Q: What surface does the nanobody cover on this target, a HEAT repeat domain-containing protein from Flavobacterium?
The target sequence is: MIYDNYLFKSKEEVIGLLNTGSSENIITALIGAVNGIDDWFWLEGLCLNYLHHTDFWVSKTAINSLGDIARIHKVLNVEKVLSELKLIKENKLSGLIRETVLDIELFVK
The starting nanobody is: EVQLVESGGGLVQAGGSLRLSCVASGIIIGLKLMAWYRQPPGNERDWVATIFQDDTVYADSVKGRFTVSRDNAKNTLYLQMNSLEPEDTATYYCWDSANQIWGQGTLVTVSS

This is the structural model for those sequences.
């Protein structure tokens, strides 16, 4: 499921989708925010807010979006992000987590 | 466990003001996307306002009259309601988006 065409330039627009509470809208909001919002600190906070969500696809998207922030913005609070990723015990996410950690280590200066 | 407890509701005359509180435990509200919803008698819950970090967003029906804020030291979310109208009569709930947790609600009745 690919949402590369979503781009949101305003935080208000992103928050509007998040307010619906639906997993599909949360996923769309995360993808669109990373594509369109320049504020890396805000984006990191958003991803961390949903990182431990009970819906598997929401959590997966939050993990992948942290990797995208690293690739696009080259900055994250690395210690905080890595510590939060370590808390995820879902085996189905282990490969993505490893890939995301590598992206963070590669791109964040 | 995450718990949200609303308070501050009551009976108020139209044109009046109330401040609602939502005290959280089990989460740090300063890190969360938090919202207020309301449920008018016999109707569905309607979104009122959302706060995340320094950003606030309001439903059109309350914009300019209601203000959402938080006090991180008290782990408390607030809703300041001014220029209240009878249409604002509802049970008001706070909501934690990520944990999908609702409070028990606090009743606001606005008399004409």
């Amino acid at each position: 499921m690919i949402y590369d065409n979503y781009l949101f330039k305003s935080k208000e627009e992103v928050i509007g989708l998040l307010n619906t509470g639906s997993s599909e809208n949360i996923i769309t909001a995360l993808i669109g925010a990373v594509n369109g919002i320049d504020d890396w600190f805000w984006l990191e906070g958003l991803c961390l807010n949903y990182l431990h969500h009970t819906d598997f696809w929401v959590s997966k998207t939050a993990i992948n979006s942290l990797g995208d922030i690293a690739r696009i913005h080259k900055v994250l609070n690395v210690e905080k992000v890595l510590s939060e990723l370590k808390l995820i015990k879902e085996n189905k996410l282990s490969g993505l987590i490893r890939e995301t950690v590598l992206d963070i280590e590669l791109f964040v200066k | 466990e995450v718990q949200l407890v609303e308070s501050g509701g009551g009976l108020v005359q139209a044109g009046g003001s109330l401040r609602l509180s939502c005290v959280a435990s089990g989460i740090i509200i300063g890190l969360k996307l938090m919202a207020w919803y309301r449920q008018p008698p016999g109707n569905e819950r309607d979104w009122v306002a959302t706060i995340f970090q320094d950003d606030t967003v309001y439903a059109d029906s309350v914009k300019g009259r209601f203000t959402v804020s938080r006090d991180n030291a008290k782990n408390t979310l607030y809703l300041q309601m001014n220029s209240l109208e009878p249409e604002d009569t509802a049970t008001y709930y706070c909501w934690d988006s990520a944990n999908q947790i609702w409070g028990q609600g606090t009743l606001v009745t606005v008399s004409s």

A: A mostly helical face, including the target's Lys11 to Asn19 and Phe41 to Tyr50. The nanobody's CDR2 lies against the target's Ile15, Phe41 and Trp42, CDR1 and CDR3 meet around Asn49, and framework residues reach Asn19. Numbering is sequential along each chain, with no antibody scheme. All structures and binding outcomes here are computed, reflecting a prediction model's judgment of the interface rather than any measurement. Each step alters the template, meaning the best nanobody so far.

Q: What comes of changing phenylalanine 52 to tyrosine and alanine 98 to threonine?

A: The pair is predicted to be neutral, so the template stays. In CDR2, Tyr52 keeps phenylalanine's packing against the target's Trp42, Gly45 and Leu46 and adds hydrogen bonds to the backbone there. In CDR3, Thr98 trades packing on the target's Asn49 and Tyr50 for a hydrogen bond to Asn49. The binder's Trp95 and Ser97 lose contacts, perhaps offsetting the gains.

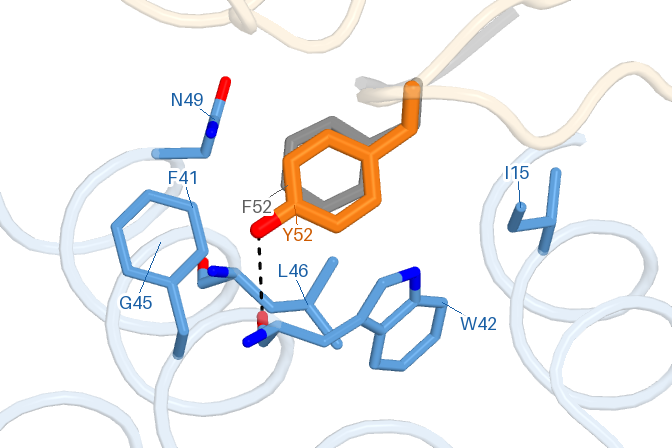
Phenylalanine 52 to tyrosine, with the old side chain gray, the new one orange, and target residues including Trp42, Gly45 and Leu46 blue. These views use one predicted model apiece and draw its polar contacts as dashes; some don't hold up in repeat predictions, and the text doesn't count them.

Q: And phenylalanine 52 to asparagine, with serine 97 to alanine?

A: These are expected to hurt badly, leaving no reliable binding pose. Asparagine is small and polar for a largely greasy patch, and alanine cannot make Ser97's hydrogen bond to the target's Tyr50. Either could be responsible.

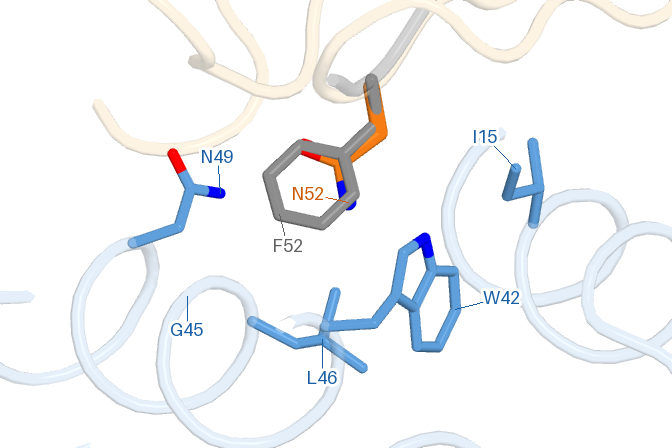
Phenylalanine 52 to asparagine, overlaid on the template's pose near target Trp42, Gly45 and Leu46.

Q: What about lysine 32 to tyrosine and glutamine 53 to arginine?

A: Together they are expected to enhance affinity, and this becomes the template. The local contacts don't show why: Tyr32 in CDR1 only grazes the target's Asn49, as lysine did, and Arg53 in CDR2 rests on Phe41 and Trp42, as glutamine did. The benefit may lie in CDR3, where Ser97 now hydrogen bonds to the target's Asn49 and Gln100 reaches His53 and Thr54, although the binder's Leu33 and Trp95 lose packing.

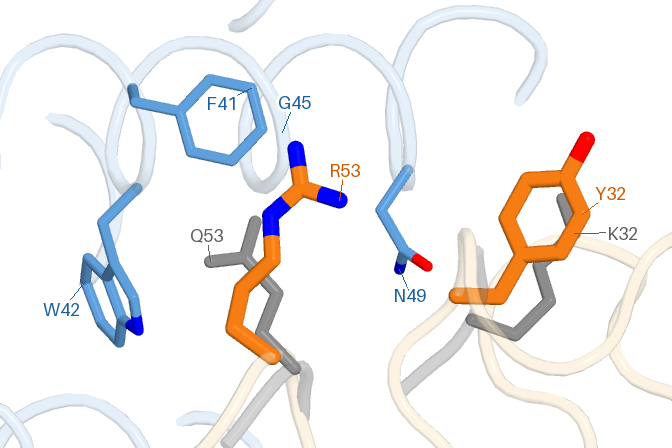
Glutamine 53 to arginine and lysine 32 to tyrosine, with target Phe41, Trp42 and Asn49.

Q: How do threonine 50 to tyrosine and arginine 53 to tyrosine fare?

A: They score far below the template, and the model cannot place the nanobody with confidence. Thr50 in CDR2 packs against the target's Ile15 and hydrogen bonds to Asn19, in a space that may be too tight for a ring. Position 53 also gives up its flexible, charged side chain.

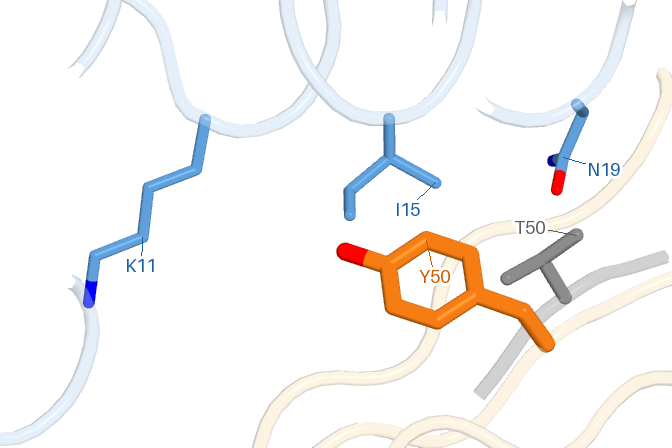
Threonine 50 to tyrosine, beside target Lys11, Ile15 and Asn19.

Q: Suppose we change leucine 33 to isoleucine and serine 97 to valine?

A: That is predicted to be deleterious. Ile33 in CDR1 keeps the backbone hydrogen bond to the target's Asn49 and adds packing, but Val97 exchanges serine's bond to Asn49 for contact with Leu18. The binder's Gln100 loses its contacts, while its Asp55 loses a hydrogen bond to the target's Trp42 and sits near the like-charged Asp39. The new packing apparently does not repay the lost polar contacts.

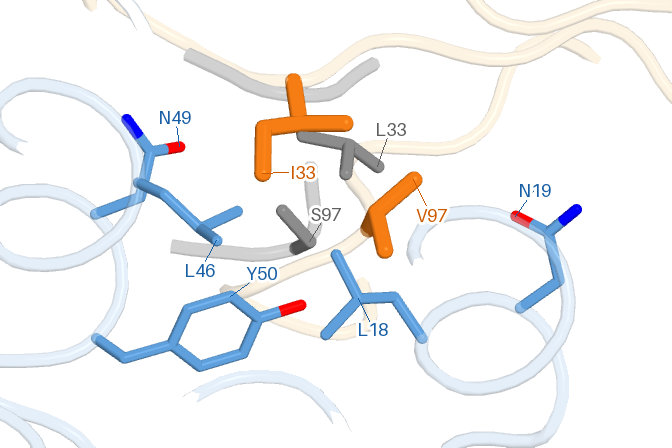
Leucine 33 to isoleucine and serine 97 to valine, with target Leu18, Asn49 and Tyr50.

Q: What happens with aspartate 55 to glycine and valine 57 to leucine?

A: A large drop in affinity is predicted, with no dependable pose. Both sit in CDR2. Glycine removes Asp55's salt bridge to the target's Lys11 and its hydrogen bond to Trp42, while leucine may crowd Glu12 and Ile15, where valine packs.

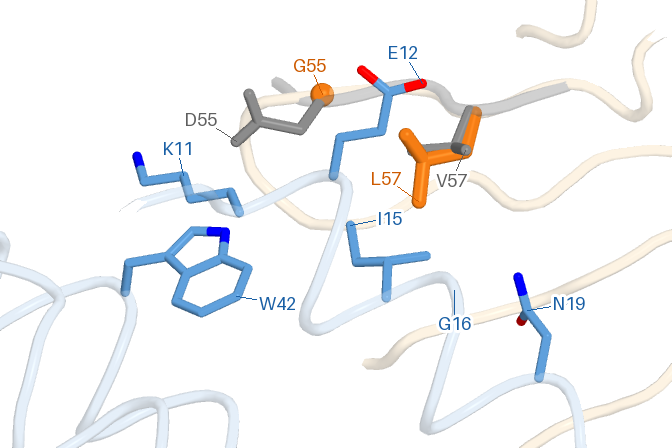
Valine 57 to leucine and aspartate 55 to glycine, overlaid on the template's pose near target Lys11, Glu12, Ile15 and Trp42.

Q: And leucine 33 to lysine, with glutamine 100 to isoleucine?

A: These are expected to hurt severely, and the docking becomes uncertain. Lysine could bring an unpaired charge close to the target's Asn49, and isoleucine cannot reproduce Gln100's hydrogen bonds to the target's His53 and Thr54.

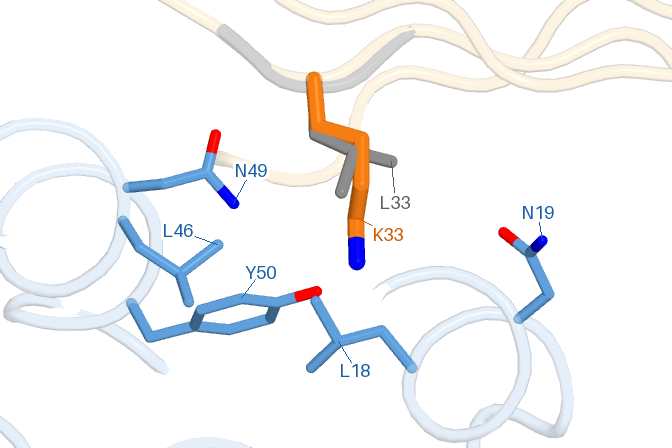
Leucine 33 to lysine, overlaid on the template's pose near target Leu18, Leu46 and Asn49.

Q: What of leucine 33 to asparagine and aspartate 55 to arginine?

A: The variant scores far below the template and has no trustworthy pose. Arginine puts positive charge where aspartate paired with the target's Lys11, so repulsion is plausible. Asparagine may also fill Leu33's place beside the target's Asn49 poorly.

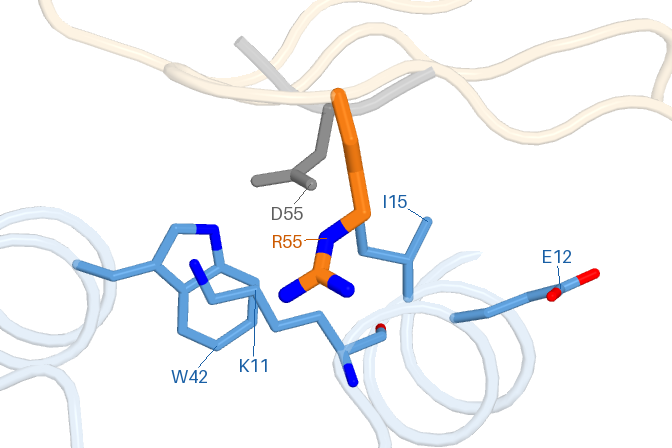
Aspartate 55 to arginine, overlaid on the template's pose near target Lys11 and Trp42.

Q: How about aspartate 55 to glutamine and serine 97 to tyrosine?

A: They are expected to reduce affinity sharply. Gln55 packs against the target's Lys11 and Ile15, without the salt bridge or the hydrogen bond to Trp42. Tyr97 packs on and hydrogen bonds to the target's Asn19, abandoning Asn49. These new contacts seem poor substitutes for the old.

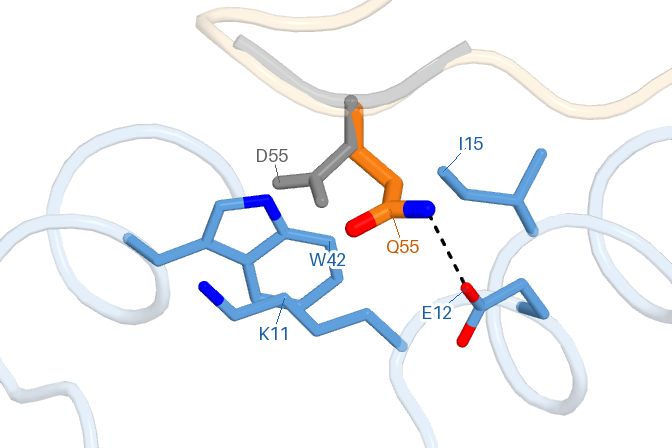
Aspartate 55 to glutamine, with target Lys11, Ile15 and Trp42.

Q: What if leucine 33 to isoleucine is paired with serine 97 to threonine?

A: The pair is predicted to be strongly deleterious, with no settled pose. Threonine retains a hydroxyl that could bond to the target's Asn49, yet it fares worse than valine did alongside the same Ile33, for reasons the contacts don't reveal. Both new residues branch close to the backbone, which may fit awkwardly here.

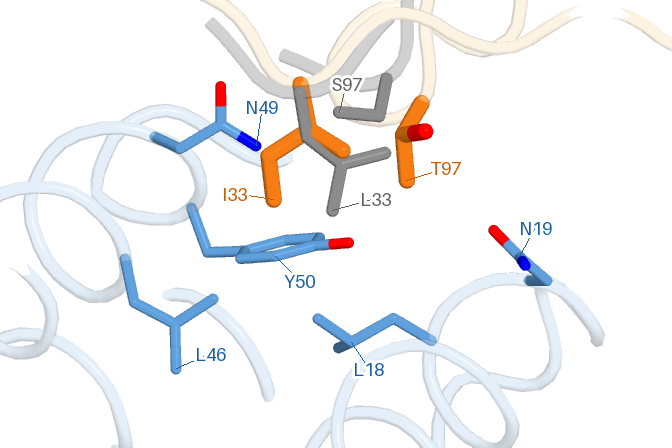
Leucine 33 to isoleucine and serine 97 to threonine, with target Leu18, Asn49 and Tyr50.

Q: And phenylalanine 52 to tryptophan, with arginine 53 to tyrosine?

A: This scores far below the template, and no convincing complex emerges. Neighboring bulky rings may overcrowd the target's surface around Phe41, Trp42 and Gly45. Tyr53 also featured in an earlier poor result, so tryptophan cannot be singled out.

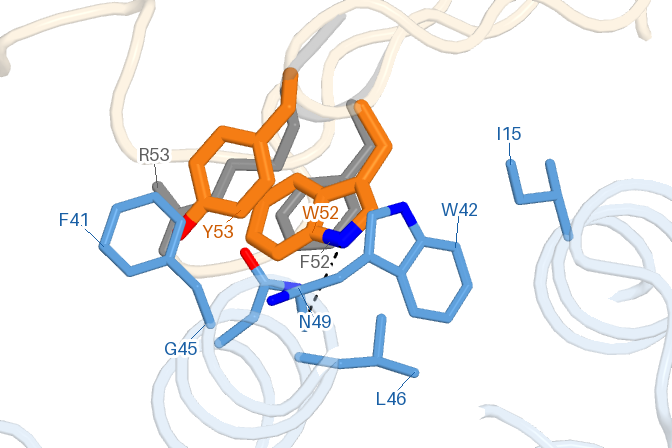
Phenylalanine 52 to tryptophan and arginine 53 to tyrosine, with target Phe41, Trp42, Gly45 and Leu46.

Q: What follows from threonine 50 to isoleucine and aspartate 55 to glycine?

A: Predicted affinity falls steeply, and the nanobody's placement is unreliable. Isoleucine could still touch the target's Ile15 but lacks the hydroxyl for Asn19, and glycine again forfeits the salt bridge to Lys11.

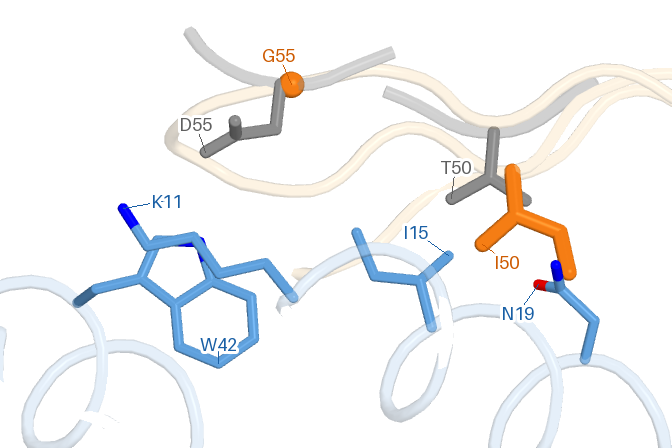
Threonine 50 to isoleucine and aspartate 55 to glycine, overlaid on the template's pose near target Lys11, Ile15 and Asn19.

Q: How do arginine 53 to leucine and alanine 98 to serine compare?

A: They are expected to hurt considerably. Leu53 still packs on the target's Phe41 and Trp42, and Ser98 on Asn49, so the contacts leave the loss unexplained. Arginine's charge or reach may matter.

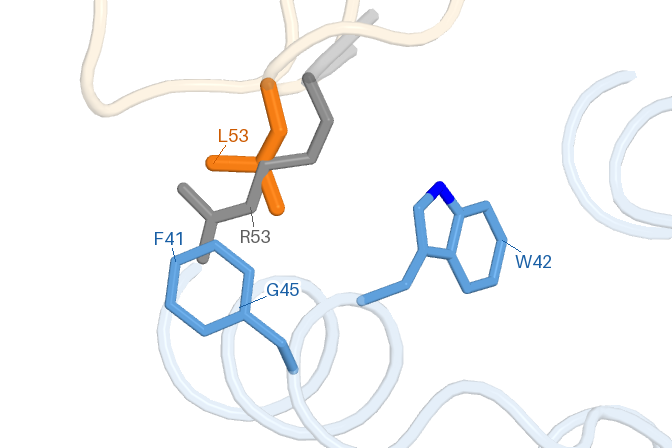
Arginine 53 to leucine, with target Phe41, Trp42 and Gly45.

Q: And phenylalanine 52 to leucine, with alanine 98 to serine?

A: This is predicted to be beneficial and becomes the template. Leu52 covers the target's Trp42, Gly45 and Leu46 with less bulk, while Ser98 only brushes Asn49. The binder's Tyr32, Leu33 and Trp47 gain packing on the target's Leu48, Asn49 and Ile15, respectively. Its Tyr37 and Thr50 lose their hydrogen bonds to Asn19, and Arg53 leaves Trp42. The smaller leucine may let the nanobody settle differently. Since Ser98 is tolerated here, suspicion for the previous result falls on Leu53.

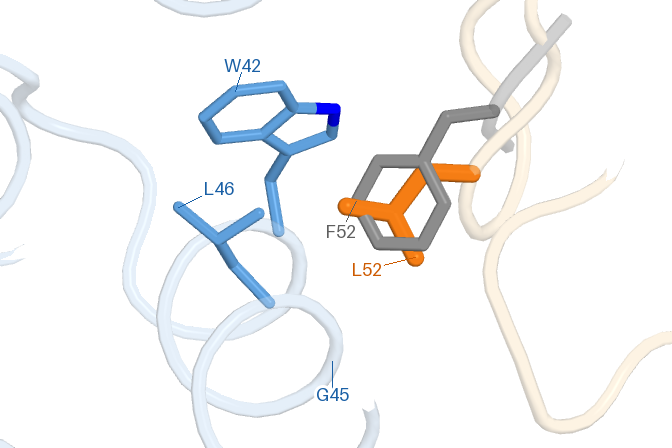
Phenylalanine 52 to leucine, with target Trp42, Gly45 and Leu46.

Q: What about leucine 31 to glutamate and valine 57 to isoleucine?

A: No real difference is predicted, and the template stays. In CDR1, Glu31 forms a salt bridge with the target's Lys80, which leucine hardly reached. Ile57 packs on the target's Lys11, Glu12 and Ile15 just as valine did. An added salt bridge need not bring a net gain.

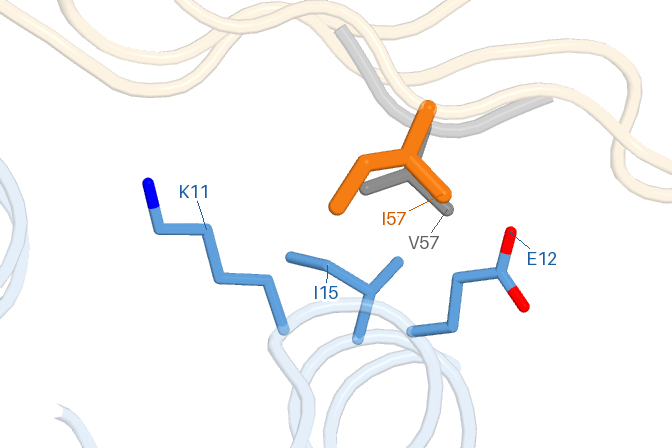
Valine 57 to isoleucine, with target Lys11, Glu12 and Ile15.

Q: And glycine 30 to serine, with leucine 31 to glutamate?

A: These are expected to help, and both enter the template. Glu31 again pairs with the target's Lys80, though near the like-charged Glu84. The binder's Ser98 packs on the target's Asn49, while Tyr32 leaves Leu48. Position 30 has no lasting target contact before or after. Serine may steady CDR1, or Ile57 may have masked a benefit from Glu31 earlier.

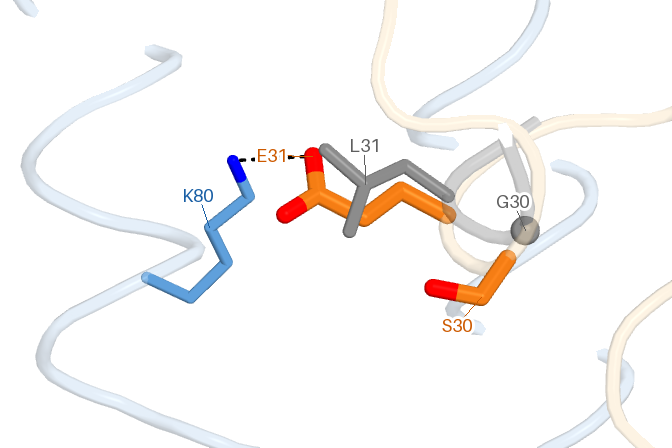
Leucine 31 to glutamate and glycine 30 to serine, with target Lys80.

Q: What comes of leucine 52 to aspartate and arginine 53 to isoleucine?

A: They score far below the template, without a credible pose. Aspartate would bury a charge against the target's Trp42 and Leu46. In this template, Arg53 packs on the target's Phe41 and Gly45 and forms a salt bridge with Glu44, which isoleucine cannot do.

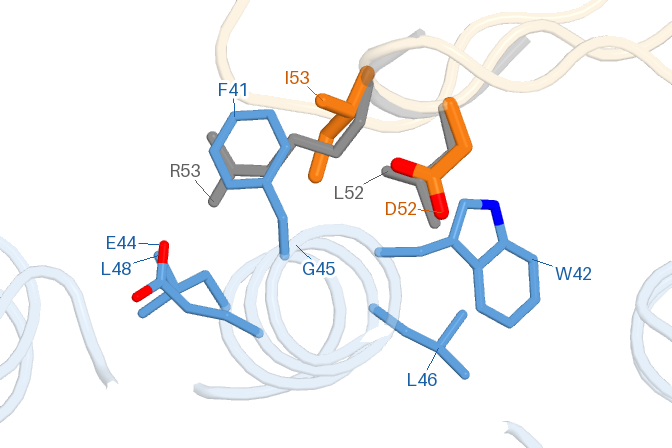
Leucine 52 to aspartate and arginine 53 to isoleucine, overlaid on the template's pose near target Phe41, Trp42, Glu44 and Leu46.

Q: And leucine 52 to glutamate, with valine 57 to proline?

A: Both together are expected to reduce affinity greatly, leaving the pose in doubt. Glutamate brings charge to the same hydrophobic patch, and proline may distort the backbone that holds Val57 against the target's Lys11, Glu12 and Ile15.

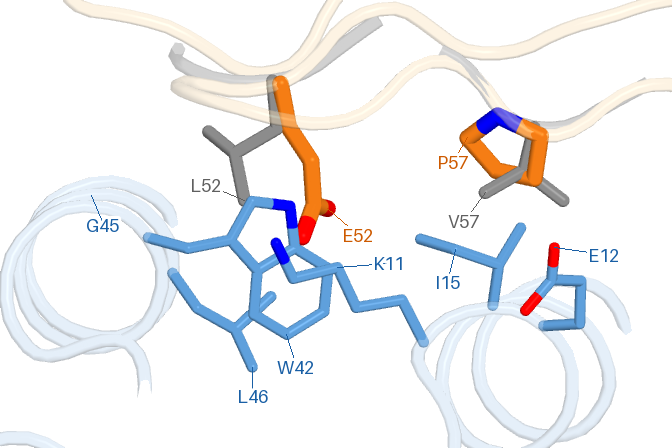
Leucine 52 to glutamate and valine 57 to proline, overlaid on the template's pose near target Glu12, Ile15, Trp42 and Leu46.

Q: Which design comes out best overall?

A: The one carrying Ser30, Glu31, Tyr32, Leu52, Arg53 and Ser98. It scores far above the start, with a confidently predicted interface.
Its sequence is: EVQLVESGGGLVQAGGSLRLSCVASGIIISEYLMAWYRQPPGNERDWVATILRDDTVYADSVKGRFTVSRDNAKNTLYLQMNSLEPEDTATYYCWDSSNQIWGQGTLVTVSS

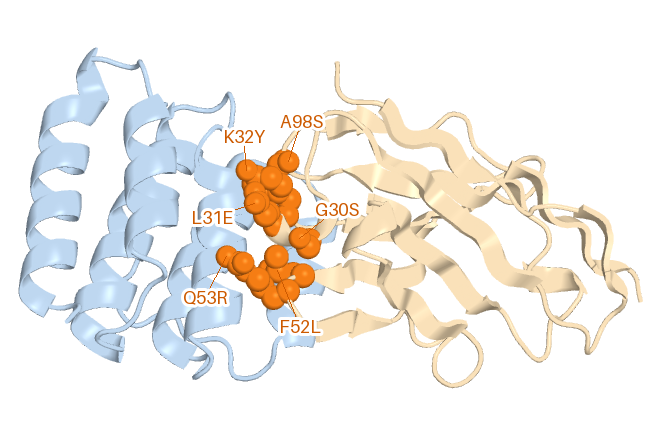
The whole final complex, with the target pale blue, the binder pale orange, and side chains that differ from the start as orange spheres.

Q: What does this target want from a binder?

A: The predictions favor a moderately sized hydrophobic residue at binder position 52, against the target's Trp42, Gly45 and Leu46, with complementary charges around it: Arg53 for the target's Glu44, Asp55 for Lys11 and, less certainly, Glu31 for Lys80. They favor compact Thr50 and Val57, along with framework Trp47, over the target's Ile15. Around the target's Asn49, they favor packing from Tyr32 and Leu33 and small residues at 97 and 98, with hydrogen bonds from Ser97 and the backbones of 33 and 98.

They disfavor charged or small polar residues at 52, losing the charge at 53 or 55, larger side chains at 50, and replacing Leu33 or Ser97. Because the changes come in pairs, these preferences for individual positions remain inferences.